Side-chain replacements in a minibinder against a Bacillota endonuclease domain-containing protein

The target, an endonuclease domain-containing protein from Bacillota, or possibly one domain of it: MRKNMTKEERHLWFDFFRKYPVRVKRQVIIGKYIVDFCCERAQVIIELDGGQHYETENKKADAERTRHLERLGFLVLRYSNRDVMRNFSGVTENIDRIIRERMKKLGTI

The starting minibinder, 82 residues long: VLRFRRRLPSGVVVTYEVEQLPDGSIDVRHSYQDEGAVEGLPEEEAEAYVRFYILVRRELSRRRSLEEARAVAERLFAAAAR

The two are predicted to dock like this:
């Protein structure tokens, strides 16, 4: 599972996160969950979901997952695969802004 | 690289690795012997180990050397073992 990155995950990793000046890790275990990307210094989790295959039950499970991660102090950002492919610059600019704001707020810069 | 292990009540072993990066900062990683083992963790155990991980990262990120980090980590892990 973890070695099978989607096209969208590869795009975000190789074209943004791998070059990002703050360490971002992929496929990180947090609690009982494996998250797509995590910037631990900012306590930010970034997840991509396949909106085209999303079902009501998956939305409920995603909400529960997000609630648990947030209770642990992580901010969870979710982007659809479509957002990554259609608005890459918007996605990456938003992630960068949030990471910078969180690190300042948490006192880790 | 410093390495610390903590066995959770369920039997899952979490390994924490503490490393000083080239820029001088202290990084803390954690791993499991089997990534599938985390799916079976009780919610309370999962939350407790993450809170401990966050604490360890917070306390060690302020250190300027692995020697300082080791001393702090040893106290944190000893306290967690109680």
């Amino acid at each position: 599972m973890r070695k099978n990155m989607t096209k969208e995950e590869r795009h975000l990793w190789f074209d943004f996160f791998r070059k990002y000046p703050v360490r971002v890790k992929r496929q990180v275990i947090i609690g009982k969950y494996i998250v797509d990307f995590c910037c631990e210094r900012a306590q930010v989790i970034i997840e991509l979901d396949g909106g085209q295959h999303y079902e009501t039950e998956n939305k409920k499970a995603d909400a529960e997952r997000t609630r648990h991660l947030e209770r642990l102090g992580f901010l969870v950002l979710r982007y659809s695969n479509r957002d990554v492919m259609r608005n890459f610059s918007g996605v990456t600019e938003n992630i960068d802004r949030i990471i910078r704001e969180r690190m300042k707020k948490l006192g880790t810069i | 690289v410093l390495r610390f292990r903590r066995r959770l009540p369920s039997g899952v072993v979490v390994t924490y690795e503490v490393e000083q990066l080239p820029d001088g900062s202290i990084d803390v990683r954690h791993s499991y012997q089997d990534e599938g083992a985390v799916e079976g963790l009780p919610e309370e155990e999962a939350e407790a180990y993450v809170r401990f991980y966050i604490l360890v990262r917070r306390e060690l990120s302020r250190r300027r050397s692995l020697e300082e980090a080791r001393a702090v980590a040893e106290r944190l892990f000893a306290a967690a073992a109680r």

The site on the target has a nonpolar portion, formed by I29, I30, G31, L72 and F74, and charged residues including R23, K25, E40, R41 and R71. The binder's second helix lays A46, V50 and I54 on the nonpolar portion and brings Y53 and R57 against target E40. On the binder's third strand, D27 pairs with target K25 and H30 hydrogen-bonds to the backbone of target I29.

All structures and outcomes here come from computation, and none from experiment. Each mutant is made from, and compared with, the best design so far, called the incumbent.

1. T15V/H30Y is predicted to be tolerated, with no clear gain, so the starting design remains the incumbent. Binder position 15 has no lasting contact with the target as either residue. Tyrosine at 30 keeps the histidine's hydrogen bond to the backbone of target I29, which may be why little changes.

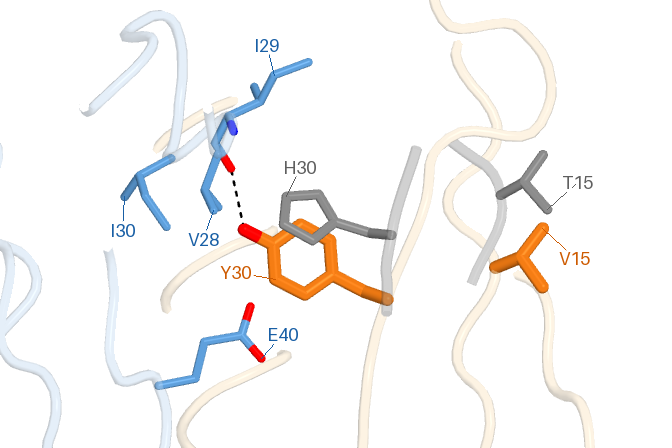
Binder replacements H30Y and T15V, with old side chains in gray, new ones in orange, and target V28, I29, I30 and E40 in blue. Dashes in these pictures mark polar contacts in a single prediction; the text goes by what most predictions agree on, which may be fewer bonds.

2. With R29K/E39N, predicted affinity falls. Binder R29 only grazes target K25, as binder E39 does target K32. The mutant cannot be placed reliably on the target, and such faint contacts do not explain why.

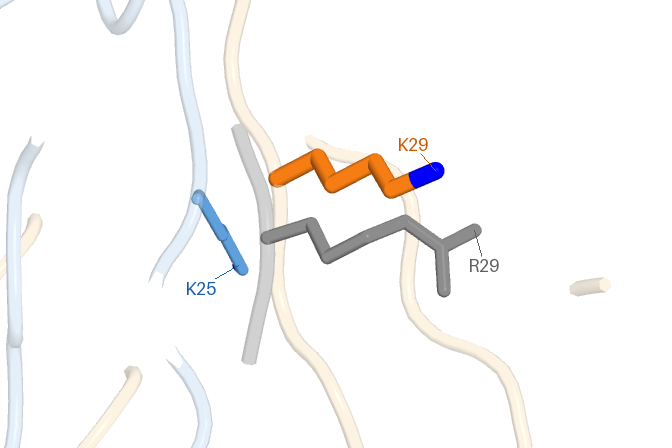
Binder replacement R29K with target K25.

3. Y53M/I54T is expected to hurt. In the incumbent, Y53 hydrogen-bonds to target E40 and I54 rests on target F74. The smaller, more polar threonine may cover that ring poorly, but the modelled complex is uncertain and neither replacement is tested alone.

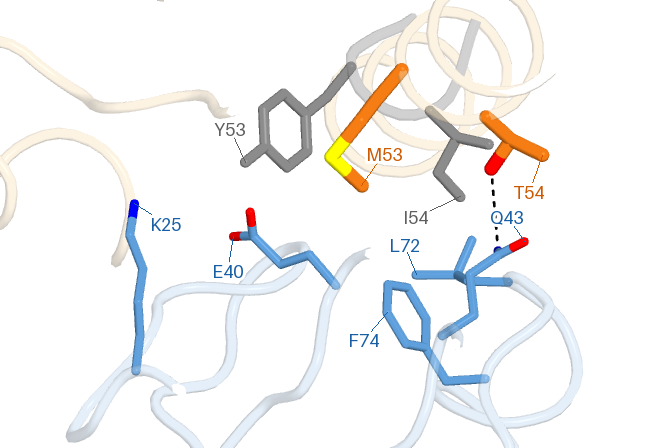
Binder replacements Y53M and I54T with target K25, E40, Q43, L72 and F74.

4. V38T is predicted to weaken binding. V38, in the binder's first helix, lies against target I29. Threonine has nearly the same shape but swaps a methyl for a hydroxyl, which suggests that polarity is unwelcome here, although there is no dependable model of the mutant complex.

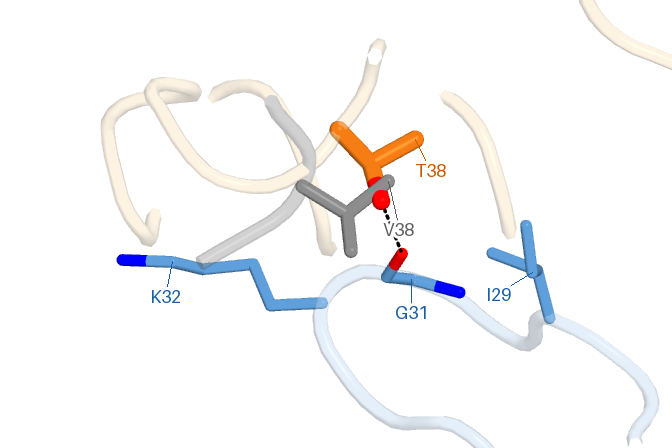
Binder replacement V38T with target I29, G31 and K32.

5. V38P/R57K is predicted to be damaging. Proline could distort the helix that meets target I29, while lysine keeps the charge of binder R57 but perhaps not the geometry of its salt bridge to target E40. How the mutant docks is unresolved, so either could be responsible.

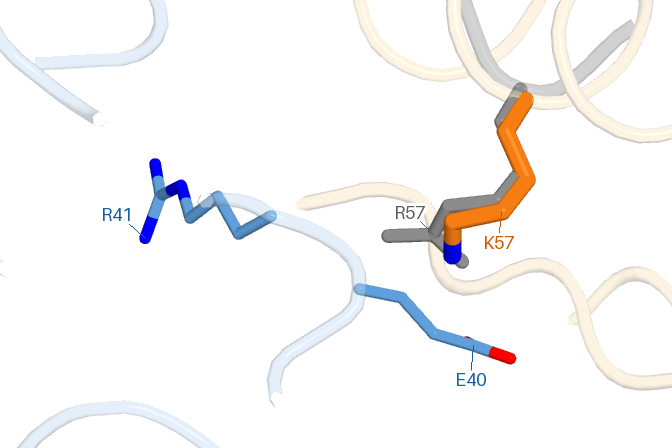
Binder replacement R57K with target E40 and R41, the mutant overlaid on the earlier design's pose.

6. Predicted affinity falls with H30E/R57W. The binder gives up both the histidine that bonds to the backbone of target I29 and the arginine that pairs with target E40. No trustworthy arrangement emerges, so tryptophan at 57 cannot be judged separately.

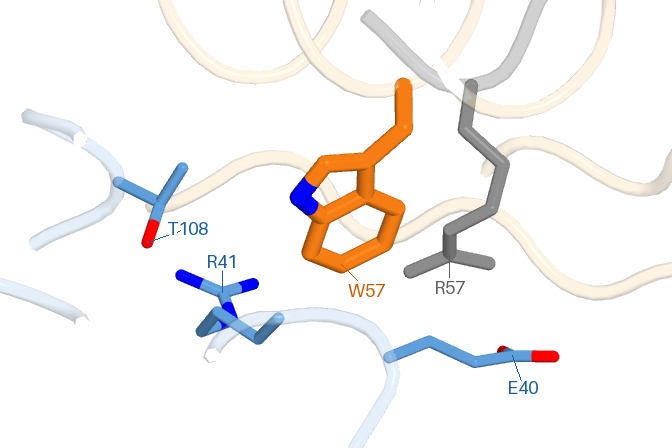
Binder replacement R57W with target E40, R41 and T108.

7. E47Y/Y49F is expected to hurt. Binder E47 forms a salt bridge with target R71, and binder Y49 hydrogen-bonds to the backbone of target G31. Removing the charge and the hydroxyl plausibly costs both interactions, though the mutant's placement is too uncertain to confirm it.

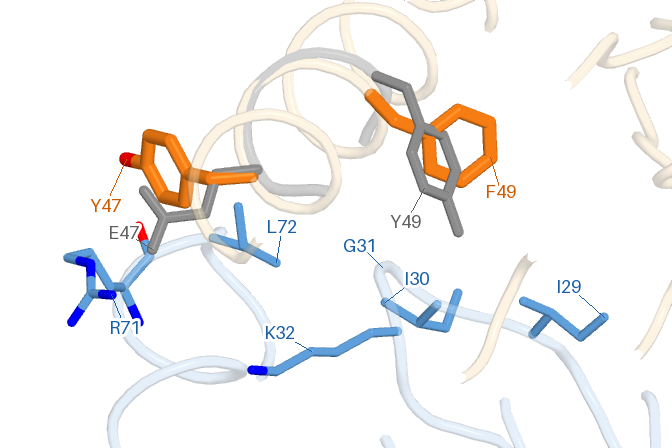
Binder replacements E47Y and Y49F, overlaid on the earlier design's pose, with target I29, G31, R71 and L72.

8. With R29D/R57Y, predicted affinity rises sharply, and this mutant becomes the incumbent. Binder D29 forms a salt bridge with target K25, which the arginine had hardly reached. Binder Y57 gives up the salt bridge to target E40, but lies against both E40 and R41 and removes a positive charge near target K25. Shedding two arginines probably suits this largely basic patch, although the credit belongs to the pair.

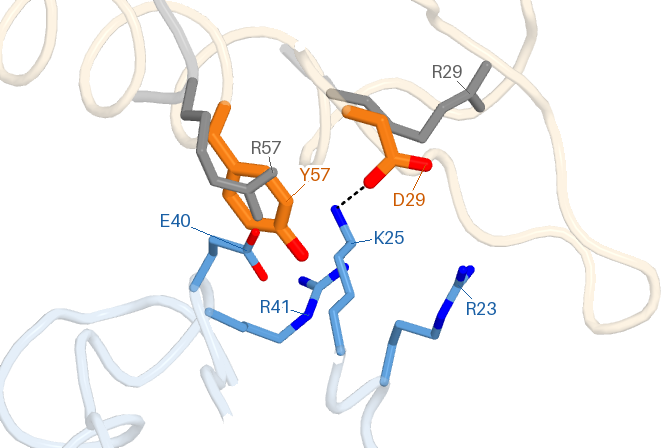
Binder replacements R29D and R57Y with target R23, K25, E40 and R41.

9. E47D/V50M leaves predicted affinity about the same and is not carried forward. The shorter acid at binder 47 exchanges a salt bridge with target R71 for a hydrogen bond to target H68. Methionine at 50 keeps the valine's contacts with target I30 and L72 and also reaches G31 and F74. Touching more of the target need not improve a design.

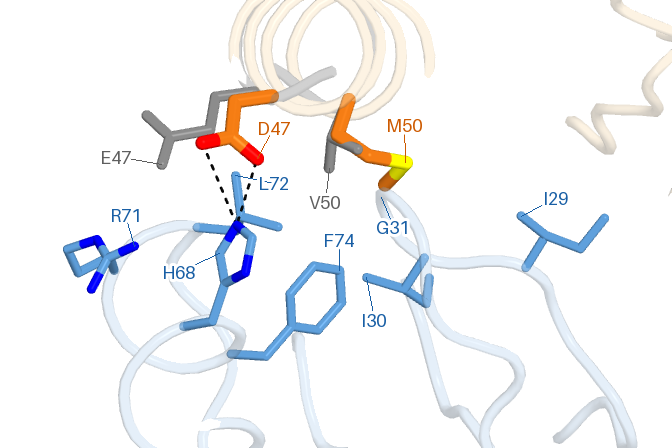
Binder replacements E47D and V50M with target I30, G31, H68, R71, L72 and F74.

10. D27E/H30T is predicted to weaken binding. Binder D27 has salt bridges to target R23 and K25, whereas the longer glutamate touches both but pairs only with K25. Threonine at 30 loses the hydrogen bond to the backbone of target I29. Either loss could account for the result.

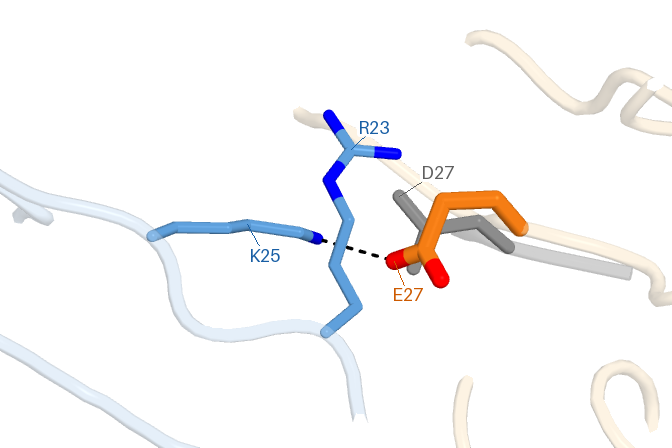
Binder replacement D27E with target R23 and K25.

11. V50A/Y57R lowers predicted affinity. Alanine at binder 50 still meets target I30 and L72, though it has less nonpolar surface to offer. Arginine at 57 regains the salt bridge to target E40 but loses contact with target R41. Restoring that ion pair appears insufficient to offset what the two replacements remove.

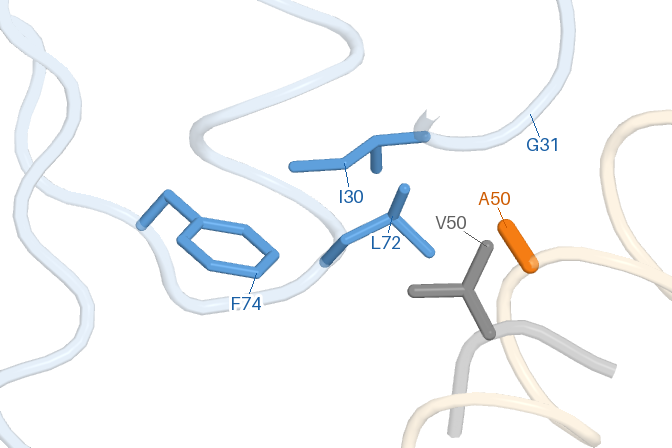
Binder replacement V50A with target I30, G31, L72 and F74.

12. V38A/Y57R is predicted to be severely damaging. In this incumbent, V38 only brushes target I29, G31 and K32, and alanine retains just the light touch on I29. Arginine at 57 still lies against target E40 and R41, but now puts its positive charge beside R41. Repulsion may contribute, though the contacts do not fully explain so large a drop.

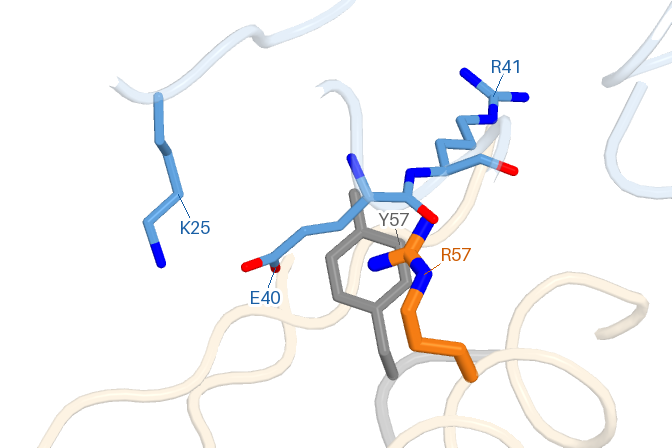
Binder replacement Y57R with target K25, E40 and R41.

13. Predicted affinity falls steeply with H30K/Y57E. Lysine at binder 30 keeps the hydrogen bond to the backbone of target I29, and glutamate at 57 even gains a salt bridge to target R41. Possible costs are the lost aromatic ring, an acid placed against target E40, and a new positive charge on the strand facing the basic patch.

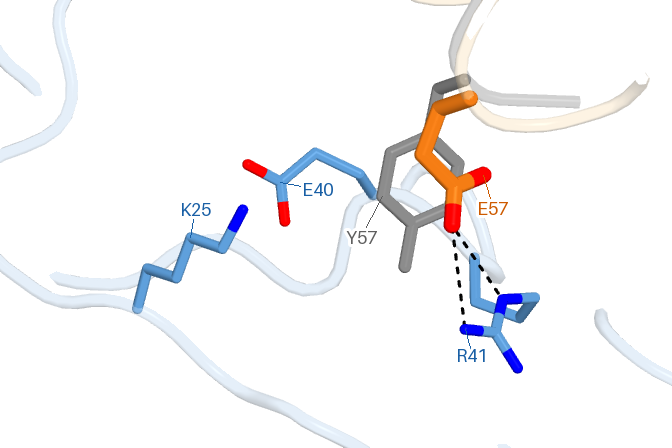
Binder replacement Y57E with target K25, E40 and R41.

14. Y53N is predicted to be advantageous and joins R29D/R57Y in the incumbent. The tyrosine touches and hydrogen-bonds to target E40, whereas asparagine makes no persistent contact. The gain therefore seems indirect, perhaps because a smaller residue lets the binder's third strand settle differently. Binder D29 adds a salt bridge to target R23, binder D27 loses its bridge to target K25, and the backbone hydrogen bond to K25 passes from binder V28 to H30.

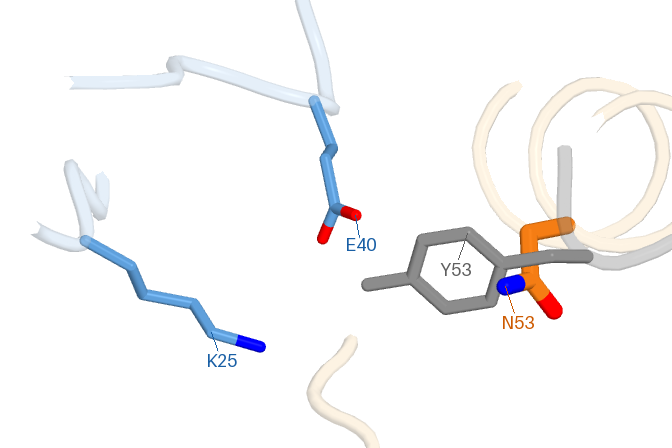
Binder replacement Y53N with target K25 and E40.

15. V28Q/E47D is expected to hurt. Either residue at binder 28 merely skims target R23. Aspartate at 47 keeps the contacts with target H68 and L72 but loses the salt bridge to R71, and new bridges elsewhere do not rescue the design. Since E47D is tolerated alongside V50M in mutant 9, the shorter acid cannot simply be blamed.

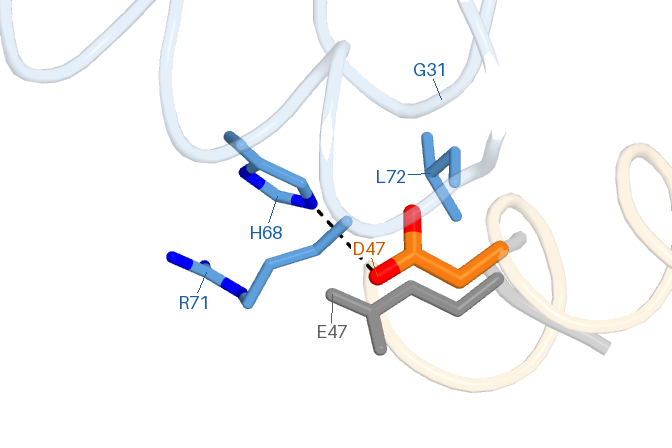
Binder replacement E47D with target G31, H68, R71 and L72.

16. I54Q/Y57R is predicted to weaken binding. Glutamine at binder 54 gains a hydrogen bond to the backbone of target L72 but leaves target F74. Arginine at 57 pairs with target E40 while approaching the like charge of target K25. The new polar interactions apparently do not repay the lost packing and added repulsion.

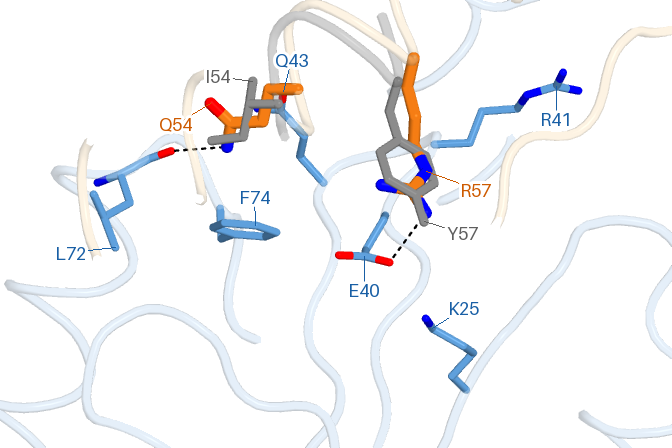
Binder replacements I54Q and Y57R with target K25, E40, R41, Q43, L72 and F74.

17. N53R/R62Y is expected to help, and both replacements pass into the incumbent. Where asparagine had no stable partner, binder R53 forms a salt bridge with target E40 and a hydrogen bond to the backbone of target I29. In a binder loop, R62 had bonded to the backbone of target L106. The tyrosine instead bonds to the backbone of target R41 and nestles against R41, M103, L106 and G107. Both positions gain contacts, and their contributions cannot be separated.

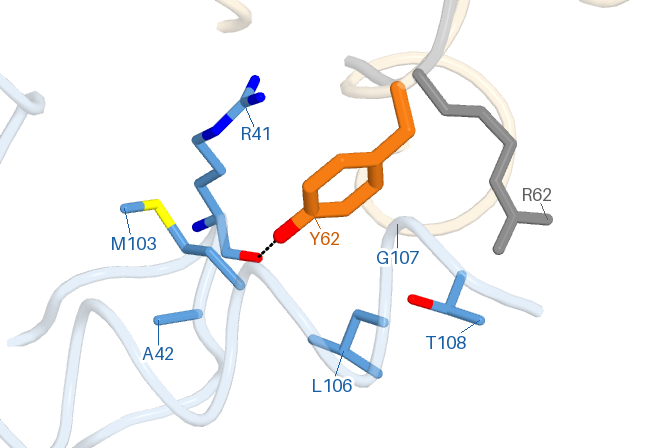
Binder replacement R62Y with target R41, A42, M103, L106, G107 and T108.

18. With H30F/R51M, predicted affinity falls. Phenylalanine at binder 30 preserves the backbone hydrogen bond to target K25 and adds contact with target E40. Methionine at 51 removes a like charge near target R71 but scarcely reaches target L72. Binder V50 and I54 also lose L72, and binder Y62 loses its hydrogen bond. These losses may outweigh the contacts that binder E47 regains with target R71 and L72.

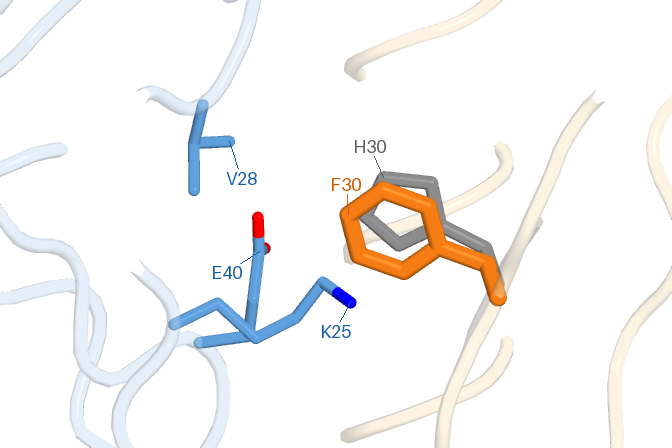
Binder replacement H30F with target K25, V28 and E40.

The best design overall is mutant 17, which differs from the start by R29D/Y53R/R57Y/R62Y. Its predicted affinity is far higher than the start's, and its interface is modelled with confidence.

Its sequence: VLRFRRRLPSGVVVTYEVEQLPDGSIDVDHSYQDEGAVEGLPEEEAEAYVRFRILVYRELSYRRSLEEARAVAERLFAAAAR

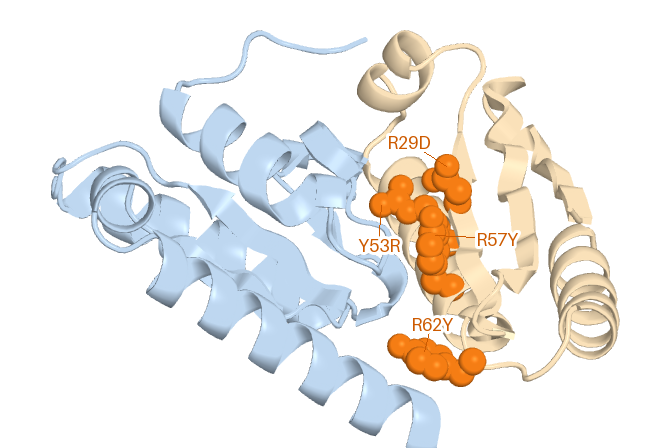
The whole final complex, with the target in pale blue, the binder in pale orange, and side chains that differ from the start as orange spheres.

Against this target, the predictions favor short acids at binder 27 and 29, facing target R23 and K25, on a strand held by backbone hydrogen bonds from binder I26 and H30. They favor arginine at 53 to pair with target E40, tyrosine at 57 to lie against that glutamate, and tyrosine at 62 to cover target R41, M103 and L106. The evidence for these side chains comes from paired replacements. Over the target's nonpolar surface, the best design keeps aliphatic residues: binder V38 on target I29, and binder V50 and I54 across target I30, L72 and F74.

The predictions argue against a polar residue at binder 38 and, less directly, at 54. Every mutant that puts a charged residue at 57 also fares worse, even when it forms a salt bridge, though each carries a second replacement. Because target E40 lies close to K25 and R41, a charge placed here probably has to suit those neighbors as well as its partner.